# Antibody substitutions against a Pandoraea bacteriophage protein

A tyrosine in a loop of this target, a bacteriophage protein from Pandoraea, sits against the light chain of the starting antibody Fv. Two residues earlier, an aspartate faces the heavy chain. All structures and binding effects described here are predicted by computation, not measured.

Target: MQQQNDQQAQASKGIARLNLDFSTPVKVFIPQSVINACSTYREAVRLAWEKRAHKGMTQSLLASLCDLYAPHVSDYLAKDGDDSKGNRRRELPAEKIDDFERVVGNRAVSQYLMRKAELTIMEEVIAARAA

Starting Fv: VH: EVQLQQSGPELVQPGASVKISCKTSGYSFIFGRMHWVKQSHGKSLEWIGGIRTSDGKPSYKQSFKDKATLTVDKSSSTAYMELNSLTSEDSAVYYCATLMFAYWGQGTLVTVSA VL: DILLTQSPAILSVSPGERVSFSCRASQSVEEGIHWFQQRINGSPRLLIEYASNRLSGIPSRFSGSGSGTDFTLTINSVESEDIADYYCQQVYDEPYTFGSGTKLEIK

Here is the predicted structure of the unmutated complex.
């Protein structure tokens, strides 16, 4: 019982196999034409997931790294915003976007939101100069 | 390979405090929460609390709010739990666990004896 | 707090037999049940996450099922290395709680 082979193999979520390194900022930006095809927040979240840097990343590992409840992640990634009973599906919480993007390895959700906000930011800058 | 390495066993007097460390290795600093679990001899497991490693925000089981203090040091990828005002009821093995309990430390035995 | 009730407290079986461990929650936890193995002097080892999802590295003889309040861990054909205590845990709502465990003995 004193040898290493008496130890159970560590159960894993596959994280070591993926060689993930979260020490550097995510610098991968999705082409703007692809971002512009997203008409909803849900579509942007799905795009970020579809373009994830590590295809072996599972929804369960994503959830654990982002401090999300794993069964809800399937709702975030569902194509339809409503379930079969007409209830609105859960969406990725705003406070989790940065964690999500760091784990998937791209900035698609942030890019989508910045595109939606550009007029608002422009309007604030213009208003500040007029004052 | 992901490893959670806890500090060694503690033998302490009643009324003292102890600070247990849990150092992650084999992987860069991870997001999510570090959880702490108590296991008294011959008894089941009891969740003490968890701490979000990115910002150090803790949550506690109500019964441990005045007993345990959770902290993190991101620069060393280490989480800590301090137990105060120890009594014999605090004698147990304490575990850290992360990624929603997928990875566990080896446990730290705390023995409180007069 | 959500109470988890495990039954039976002890299972004693022969190698190769199928065994099932029961865990019942005092209220719905959806799929939020984890199953753990703990050998003597060992740390808990996560076998099944979220009721039915076996972790990588866990033998295929282990499976989990259930949702809501009634959950089952099954070992299809018990091996001698499976001697351990088995715990369920709900991860649906804080405070996360554990069952009292079921001890598996091999005859």
């Amino acid at each position: 019982m004193q040898q290493q082979n008496d130890q159970q193999a560590q159960a894993s979520k596959g994280i070591a196999r993926l060689n993930l390194d979260f020490s550097t900022p995510v610098k991968v930006f999705i082409p703007q034409s692809v971002i512009n095809a997203c008409s909803t927040y849900r579509e942007a979240v799905r795009l970020a997931w579809e373009k994830r840097a590590h295809k072996g990343m599972t929804q369960s590992l994503l959830a654990s790294l982002c401090d999300l409840y794993a069964p809800h992640v399937s709702d975030y990634l569902a194509k339809d915003g409503d379930d079969s009973k007409g209830n609105r599906r859960r969406e990725l919480p705003a406070e989790k976007i940065d964690d999500f993007e760091r784990v998937v390895g791209n900035r698609a959700v942030s890019q989508y939101l910045m595109r939606k906000a550009e007029l608002t930011i422009m309007e604030e800058v213009i208003a500040a100069r007029a004052a | 390979e992901v490893q959670l390495q806890q500090s060694g066993p503690e033998l302490v007097q009643p009324g003292a405090s102890v600070k247990i460390s849990c150092k992650t290795s084999g992987y860069s600093f991870i997001f999510g929460r570090m959880h702490w679990v108590k296991q008294s001899h011959g008894k089941s497991l009891e969740w003490i609390g968890g701490i979000r490693t990115s910002d150090g925000k803790p949550s506690y089981k109500q019964s441990f709010k005045d007993k345990a203090t959770l902290t993190v040091d991101k620069s060393s990828s280490t989480a800590y739990m301090e137990l105060n005002s120890l009594t014999s009821e605090d004698s147990a093995v304490y575990y850290c666990a992360t990624l929603m309990f997928a990875y566990w430390g080896q446990g730290t035995l705390v023995t409180v004896s007069a | 707090d959500i109470l988890l009730t495990q039954s039976p407290a002890i299972l004693s079986v022969s190698p190769g037999e199928r065994v099932s461990f029961s865990c019942r929650a005092s209220q719905s936890v959806e799929e939020g049940i984890h199953w753990f193995q703990q050998r003597i002097n060992g740390s808990p080892r996560l076998l099944i996450e979220y009721a039915s999802n076996r972790l990588s590295g866990i033998p295929s003889r282990f499976s989990g099922s259930g949702s809501g309040t009634d959950f089952t861990l099954t070992i299809n054909s018990v091996e001698s290395e499976d001697i351990a205590d088995y715990y369920c845990q709900q991860v649906y709502d804080e405070p996360y709680t554990f069952g009292s465990g079921t001890k598996l003995e091999i005859k």

Numbering is sequential along each chain. Antibody residues are marked VH or VL, and unmarked residues belong to the target. Each mutant is built on and compared with the reference, the best design so far.

## 1. VH R52→Y and VL Y50→W

Carrying these substitutions, the binder is predicted to bind far worse than the reference. VH R52, in CDR-H2, lies near the like-charged K96, while VL Y50, in CDR-L2, rests against Y69, A70 and P71. Tryptophan may be too bulky there, but the mutant has no reliable pose, and neither change can be singled out.

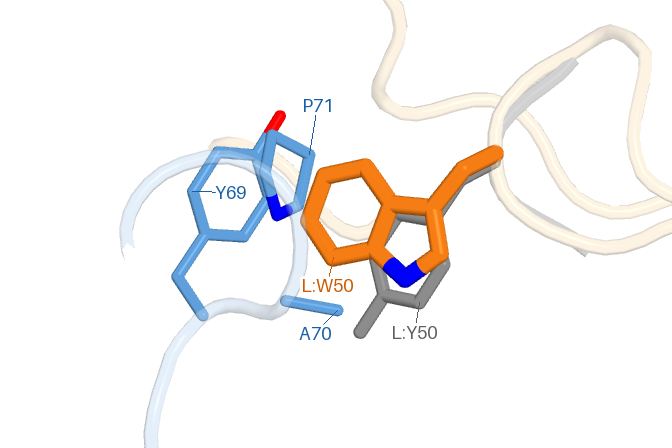
VL Y50→W laid onto the reference pose near Y69, A70 and P71, with the old side chain gray, the new one orange and target residues blue. In every panel, a dashed line is a polar contact in that particular model; the description keeps to bonds found in a majority of the models.

## 2. VH Y103→F, VL E49→G and VL V91→Y

Predicted affinity after these substitutions is sharply reduced. In the reference, VH Y103 hydrogen-bonds to the K13 backbone, framework residue VL E49 forms a salt bridge with K13 and a hydrogen bond with S60, and VL V91 grazes Y69. Stripping polar groups from two K13 partners could be costly, though no dependable pose emerges to show it.

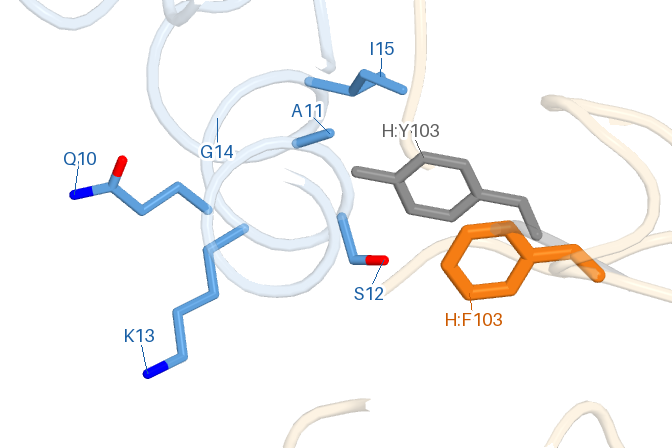
VH Y103→F beside target S12, K13 and I15.

## 3. VH S28→L, VH F31→V and VH Y103→N

Against the reference, this mutant wins on predicted affinity. In CDR-H1, VH S28 only brushes the target, whereas leucine packs against I15 and F22. VH F31 lies on L65 and R102; the smaller valine meets F22, R102 and V103. VH N103 gives up the tyrosine's contacts.

The pose shifts, adding hydrogen bonds from the VH G32 backbone to D99 and from VH H35 to D67. Better nonpolar packing around F22 is a plausible source of the gain, but the substitutions arrive together. All three are carried forward.

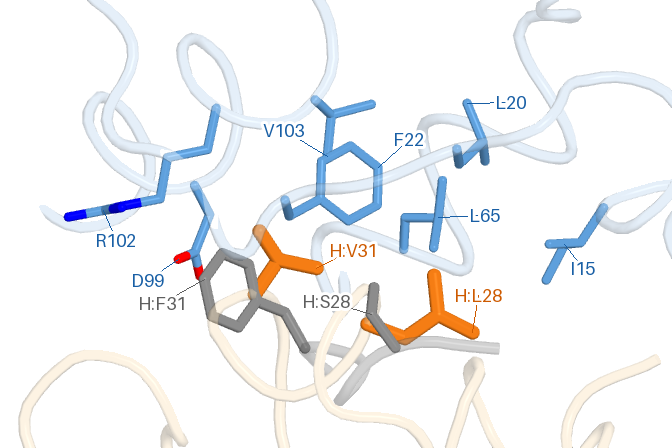
VH S28→L and F31→V among target I15, F22, L65, R102 and V103.

## 4. VH Y27→I and VL E30→W

Under these substitutions, computed affinity moves steeply downward. VH Y27 lies against L20 and D21 and shares a backbone hydrogen bond with F22. VL E30, in CDR-L1, skims Y69, H72 and R90, a polar setting that may suit glutamate better than tryptophan. Without a trustworthy pose, the cause stays open.

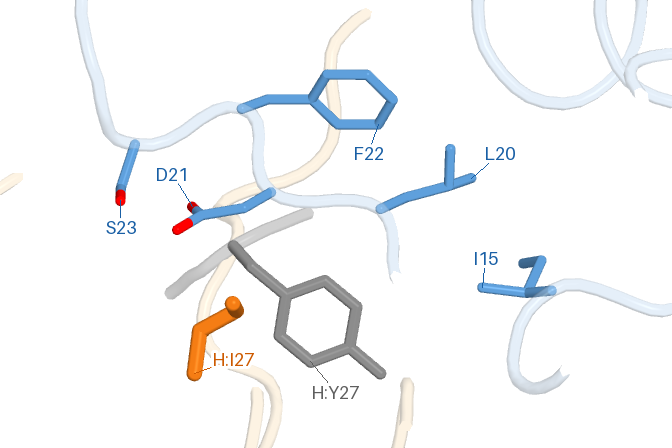
VH Y27→I laid onto the reference pose near target L20, D21 and F22.

## 5. VH V31→R, VH L99→F and VL S56→A

With these changes, the binder is severely impaired in predicted binding. VH V31 sits against F22, R102 and V103, where arginine would bring charge to nonpolar groups and to another arginine. VH L99, in CDR-H3, fits against I15, S64 and L65, and VL S56 bonds to S12 through its backbone. Repulsion and crowding are only guesses, since the mutant's placement is uncertain.

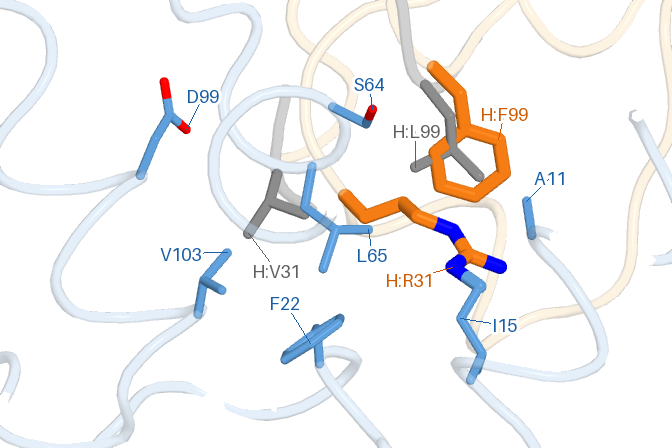
VH V31→R and L99→F near target I15, F22, L65 and V103.

## 6. VH R33→H

Carrying VH R33→H, the binder is expected to bind much worse than the reference. The CDR-H1 arginine forms a salt bridge with D67. Histidine, shorter and mostly neutral, touches C66 and D67 without one. The pose moves, and the VH G32 bond to D99 disappears. This single substitution suggests that a long, positive side chain matters beside D67.

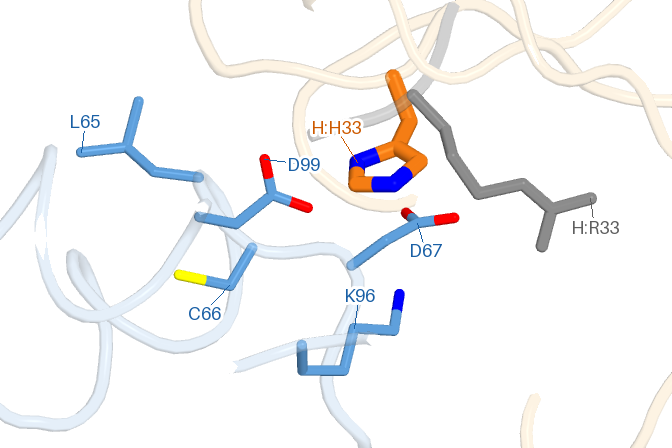
VH R33→H beside target C66 and D67.

## 7. VH I30→T, VH N103→Y and VL L55→E

Modelled affinity after these substitutions is greatly reduced. VH I30 packs against F22, S23 and R102, and VL L55 against A11 and K13; both become more polar. VH N103, which has no stable contact, reverts to tyrosine. Lost nonpolar packing may contribute, but the mutant yields no credible pose to check.

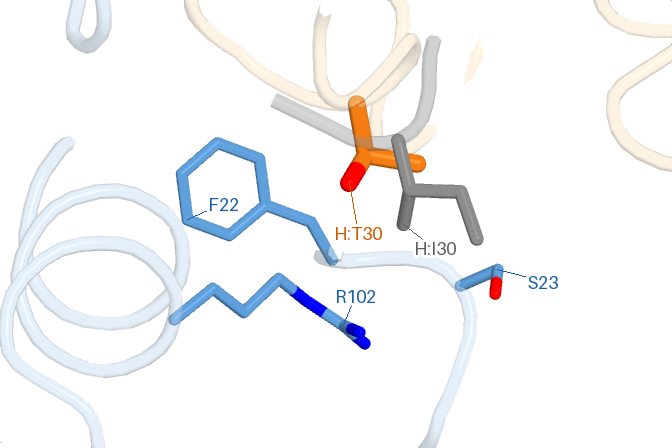
VH I30→T laid onto the reference pose near target F22, S23 and R102.

## 8. VH M100→K and VL Y92→K

Against the reference, this mutant comes out ahead on predicted affinity. VH M100, in CDR-H3, touches S64 and D67; lysine stays against D67 and adds a salt bridge. In CDR-L3, VL K92 lies on Y69 as the tyrosine did. The new charge pair is an attractive explanation, although neither lysine is tried alone. Both enter the reference, despite some lost CDR-H1 packing.

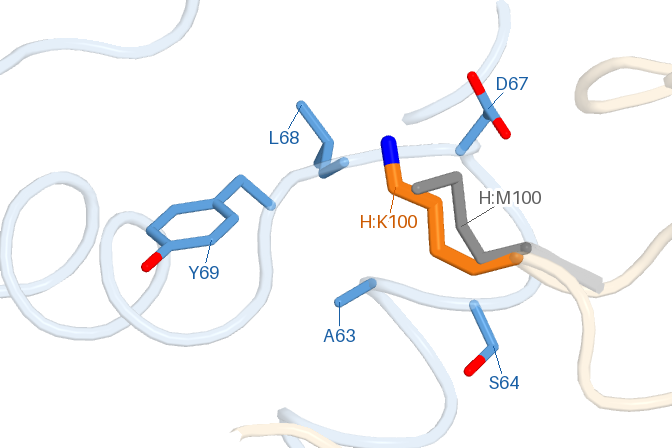
VH M100→K near target S64, D67 and Y69.

## 9. VH Y27→L

Under VH Y27→L, predicted affinity barely moves. The tyrosine now only grazes I15, while leucine packs against D21. VH L28 regains I15, but VL contacts with A11 and S12 are lost. These changes may offset one another, and the reference keeps its tyrosine.

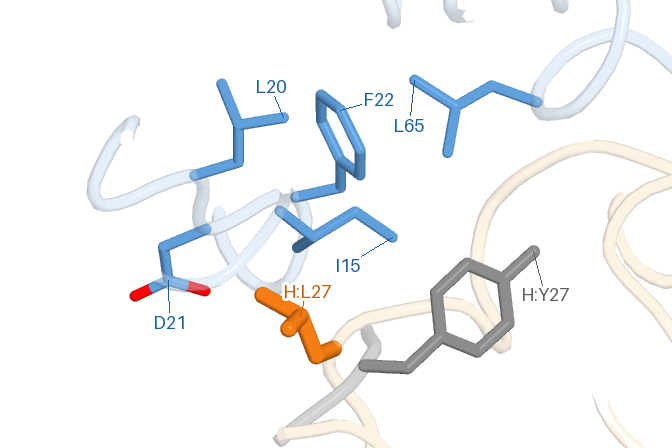
VH Y27→L near target I15, D21 and F22.

## 10. VL S52→T

With VL S52→T, the binder is essentially unchanged in predicted binding. Neither side chain makes lasting contact with the target at this CDR-L2 position, so the added methyl group presumably has nothing to engage. Serine stays.

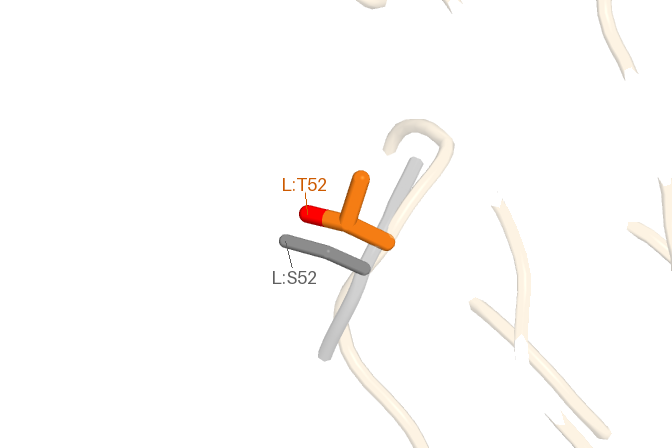
VL S52→T, with no target residue close enough to be drawn.

## 11. VH V31→S

Carrying VH V31→S, the binder is predicted to bind worse than the reference. Valine nestles among F22, L65, R102 and V103. Serine still touches F22 and hydrogen-bonds to the L65 backbone, but the remaining packing goes, as does the VH G32 bond to D99. A new hydrogen bond apparently cannot make up for underfilling this largely nonpolar site.

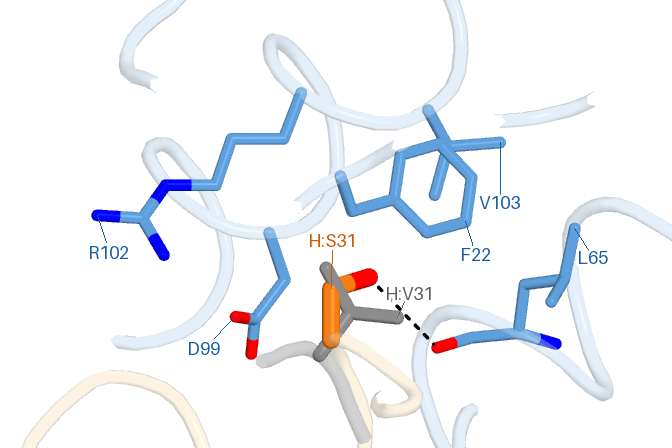
VH V31→S among target F22, L65, R102 and V103.

## 12. VH A102→M

Predicted affinity after VH A102→M is improved. The CDR-H3 alanine touches only K13, while methionine stretches along A11, S12 and K13. Its flexible, nonpolar side chain probably covers more of this loop, outweighing lost contacts from VL S56 to S12 and VL I58 to A11. Methionine joins the reference.

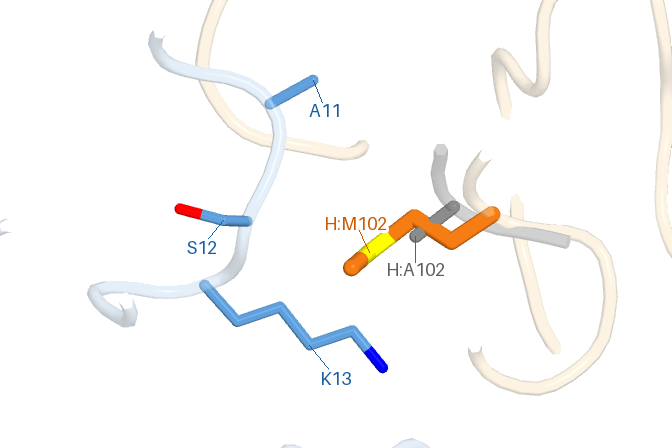
VH A102→M beside target A11, S12 and K13.

## 13. VH R33→Y, VH N103→T and VL E49→D

Against the reference, this mutant loses heavily on computed affinity. VH R33 lies against D67 here; tyrosine keeps that contact, adds C66 and hydrogen-bonds to D99 in a shifted pose. VH position 103 contributes little either way. VL D49, one carbon shorter than glutamate, loses both the K13 salt bridge and the S60 hydrogen bond. That shortening and the removal of positive charge near D67 are both plausible causes.

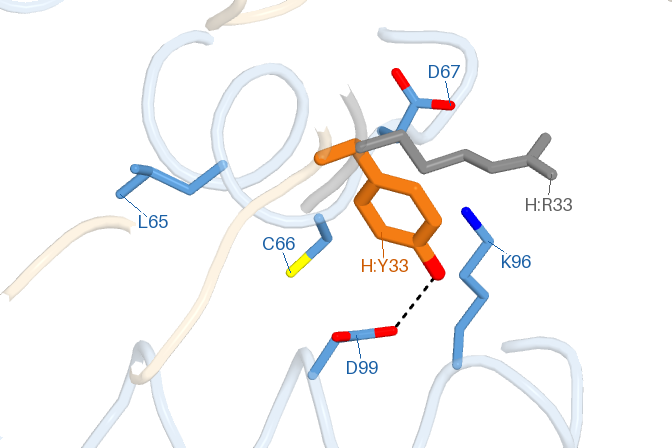
VH R33→Y near target C66, D67 and D99.

## 14. VH L28→D

Under VH L28→D, expected affinity moves downward. Leucine packs against I15 and F22. Aspartate still touches F22 and gains hydrogen bonds to the F22 and S23 backbone, but it leaves I15 and sits close to the negative D21. Repulsion and lost nonpolar contact likely outweigh the new bonds.

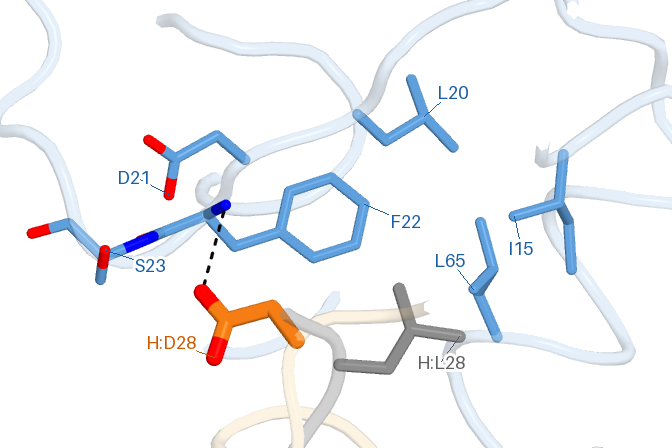
VH L28→D near target I15, D21, F22 and S23.

## 15. VH Y27→M

With VH Y27→M, predicted binding is about level with the reference. Both side chains rest against D21, although VH L99 loses I15 and VL L55 loses K13 in the mutant. As with leucine, the result suggests that this position needs no aromatic ring. The substitution is not kept.

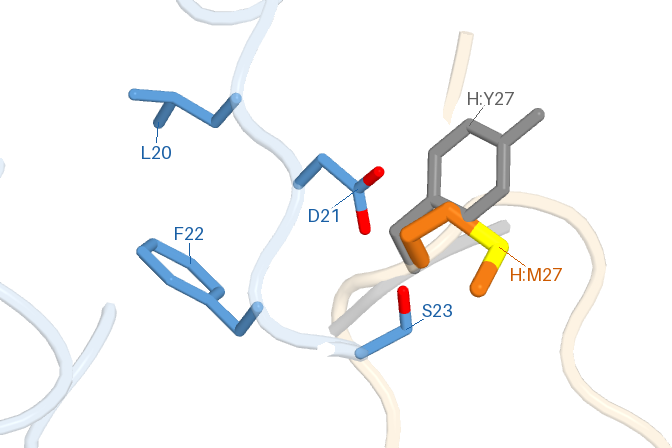
VH Y27→M near target L20, D21 and F22.

## What this target wants from a binder

The best design is mutant 12, carrying VH S28→L, F31→V, M100→K, A102→M and Y103→N, plus VL Y92→K. Its modelled interface is confident, and it is predicted to bind far better than the starting Fv.

Final Fv: VH: EVQLQQSGPELVQPGASVKISCKTSGYLFIVGRMHWVKQSHGKSLEWIGGIRTSDGKPSYKQSFKDKATLTVDKSSSTAYMELNSLTSEDSAVYYCATLKFMNWGQGTLVTVSA VL: DILLTQSPAILSVSPGERVSFSCRASQSVEEGIHWFQQRINGSPRLLIEYASNRLSGIPSRFSGSGSGTDFTLTINSVESEDIADYYCQQVKDEPYTFGSGTKLEIK

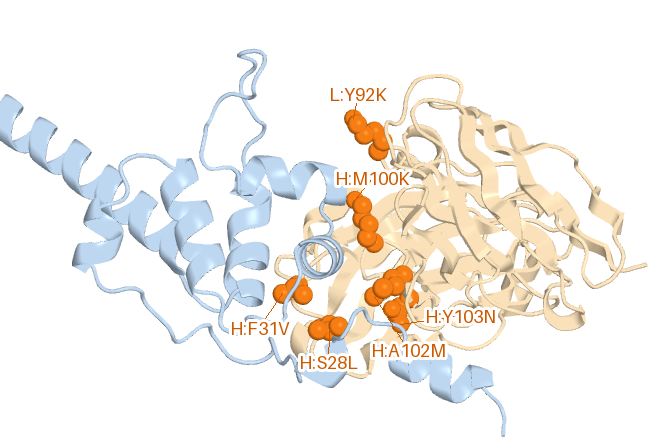
The final complex, with the target pale blue, the binder pale orange and side chains that differ from the start as orange spheres.

The predictions favor aliphatic side chains against the patch around I15, F22, L65 and V103, particularly leucine at VH 28 and valine at VH 31, flanked by VH I30 and L99. They favor methionine over alanine at VH 102, along the A11–K13 loop. Around D67 they favor long, positive side chains: arginine at VH 33 and, less certainly, lysine at VH 100, with VH H35 supplying a hydrogen bond.

In the final model, Y69 is held by CDR-L1 hydrogen bonds and by VL Y50 and K92, while VL E49 reaches K13 and S60. Retaining these is prudent, though none is tested alone. VH 27 tolerates leucine or methionine, and VL 52 tolerates threonine.

The predictions argue against histidine at VH 33, an acid at VH 28 near D21, and trading nonpolar packing around F22 for hydrogen bonds.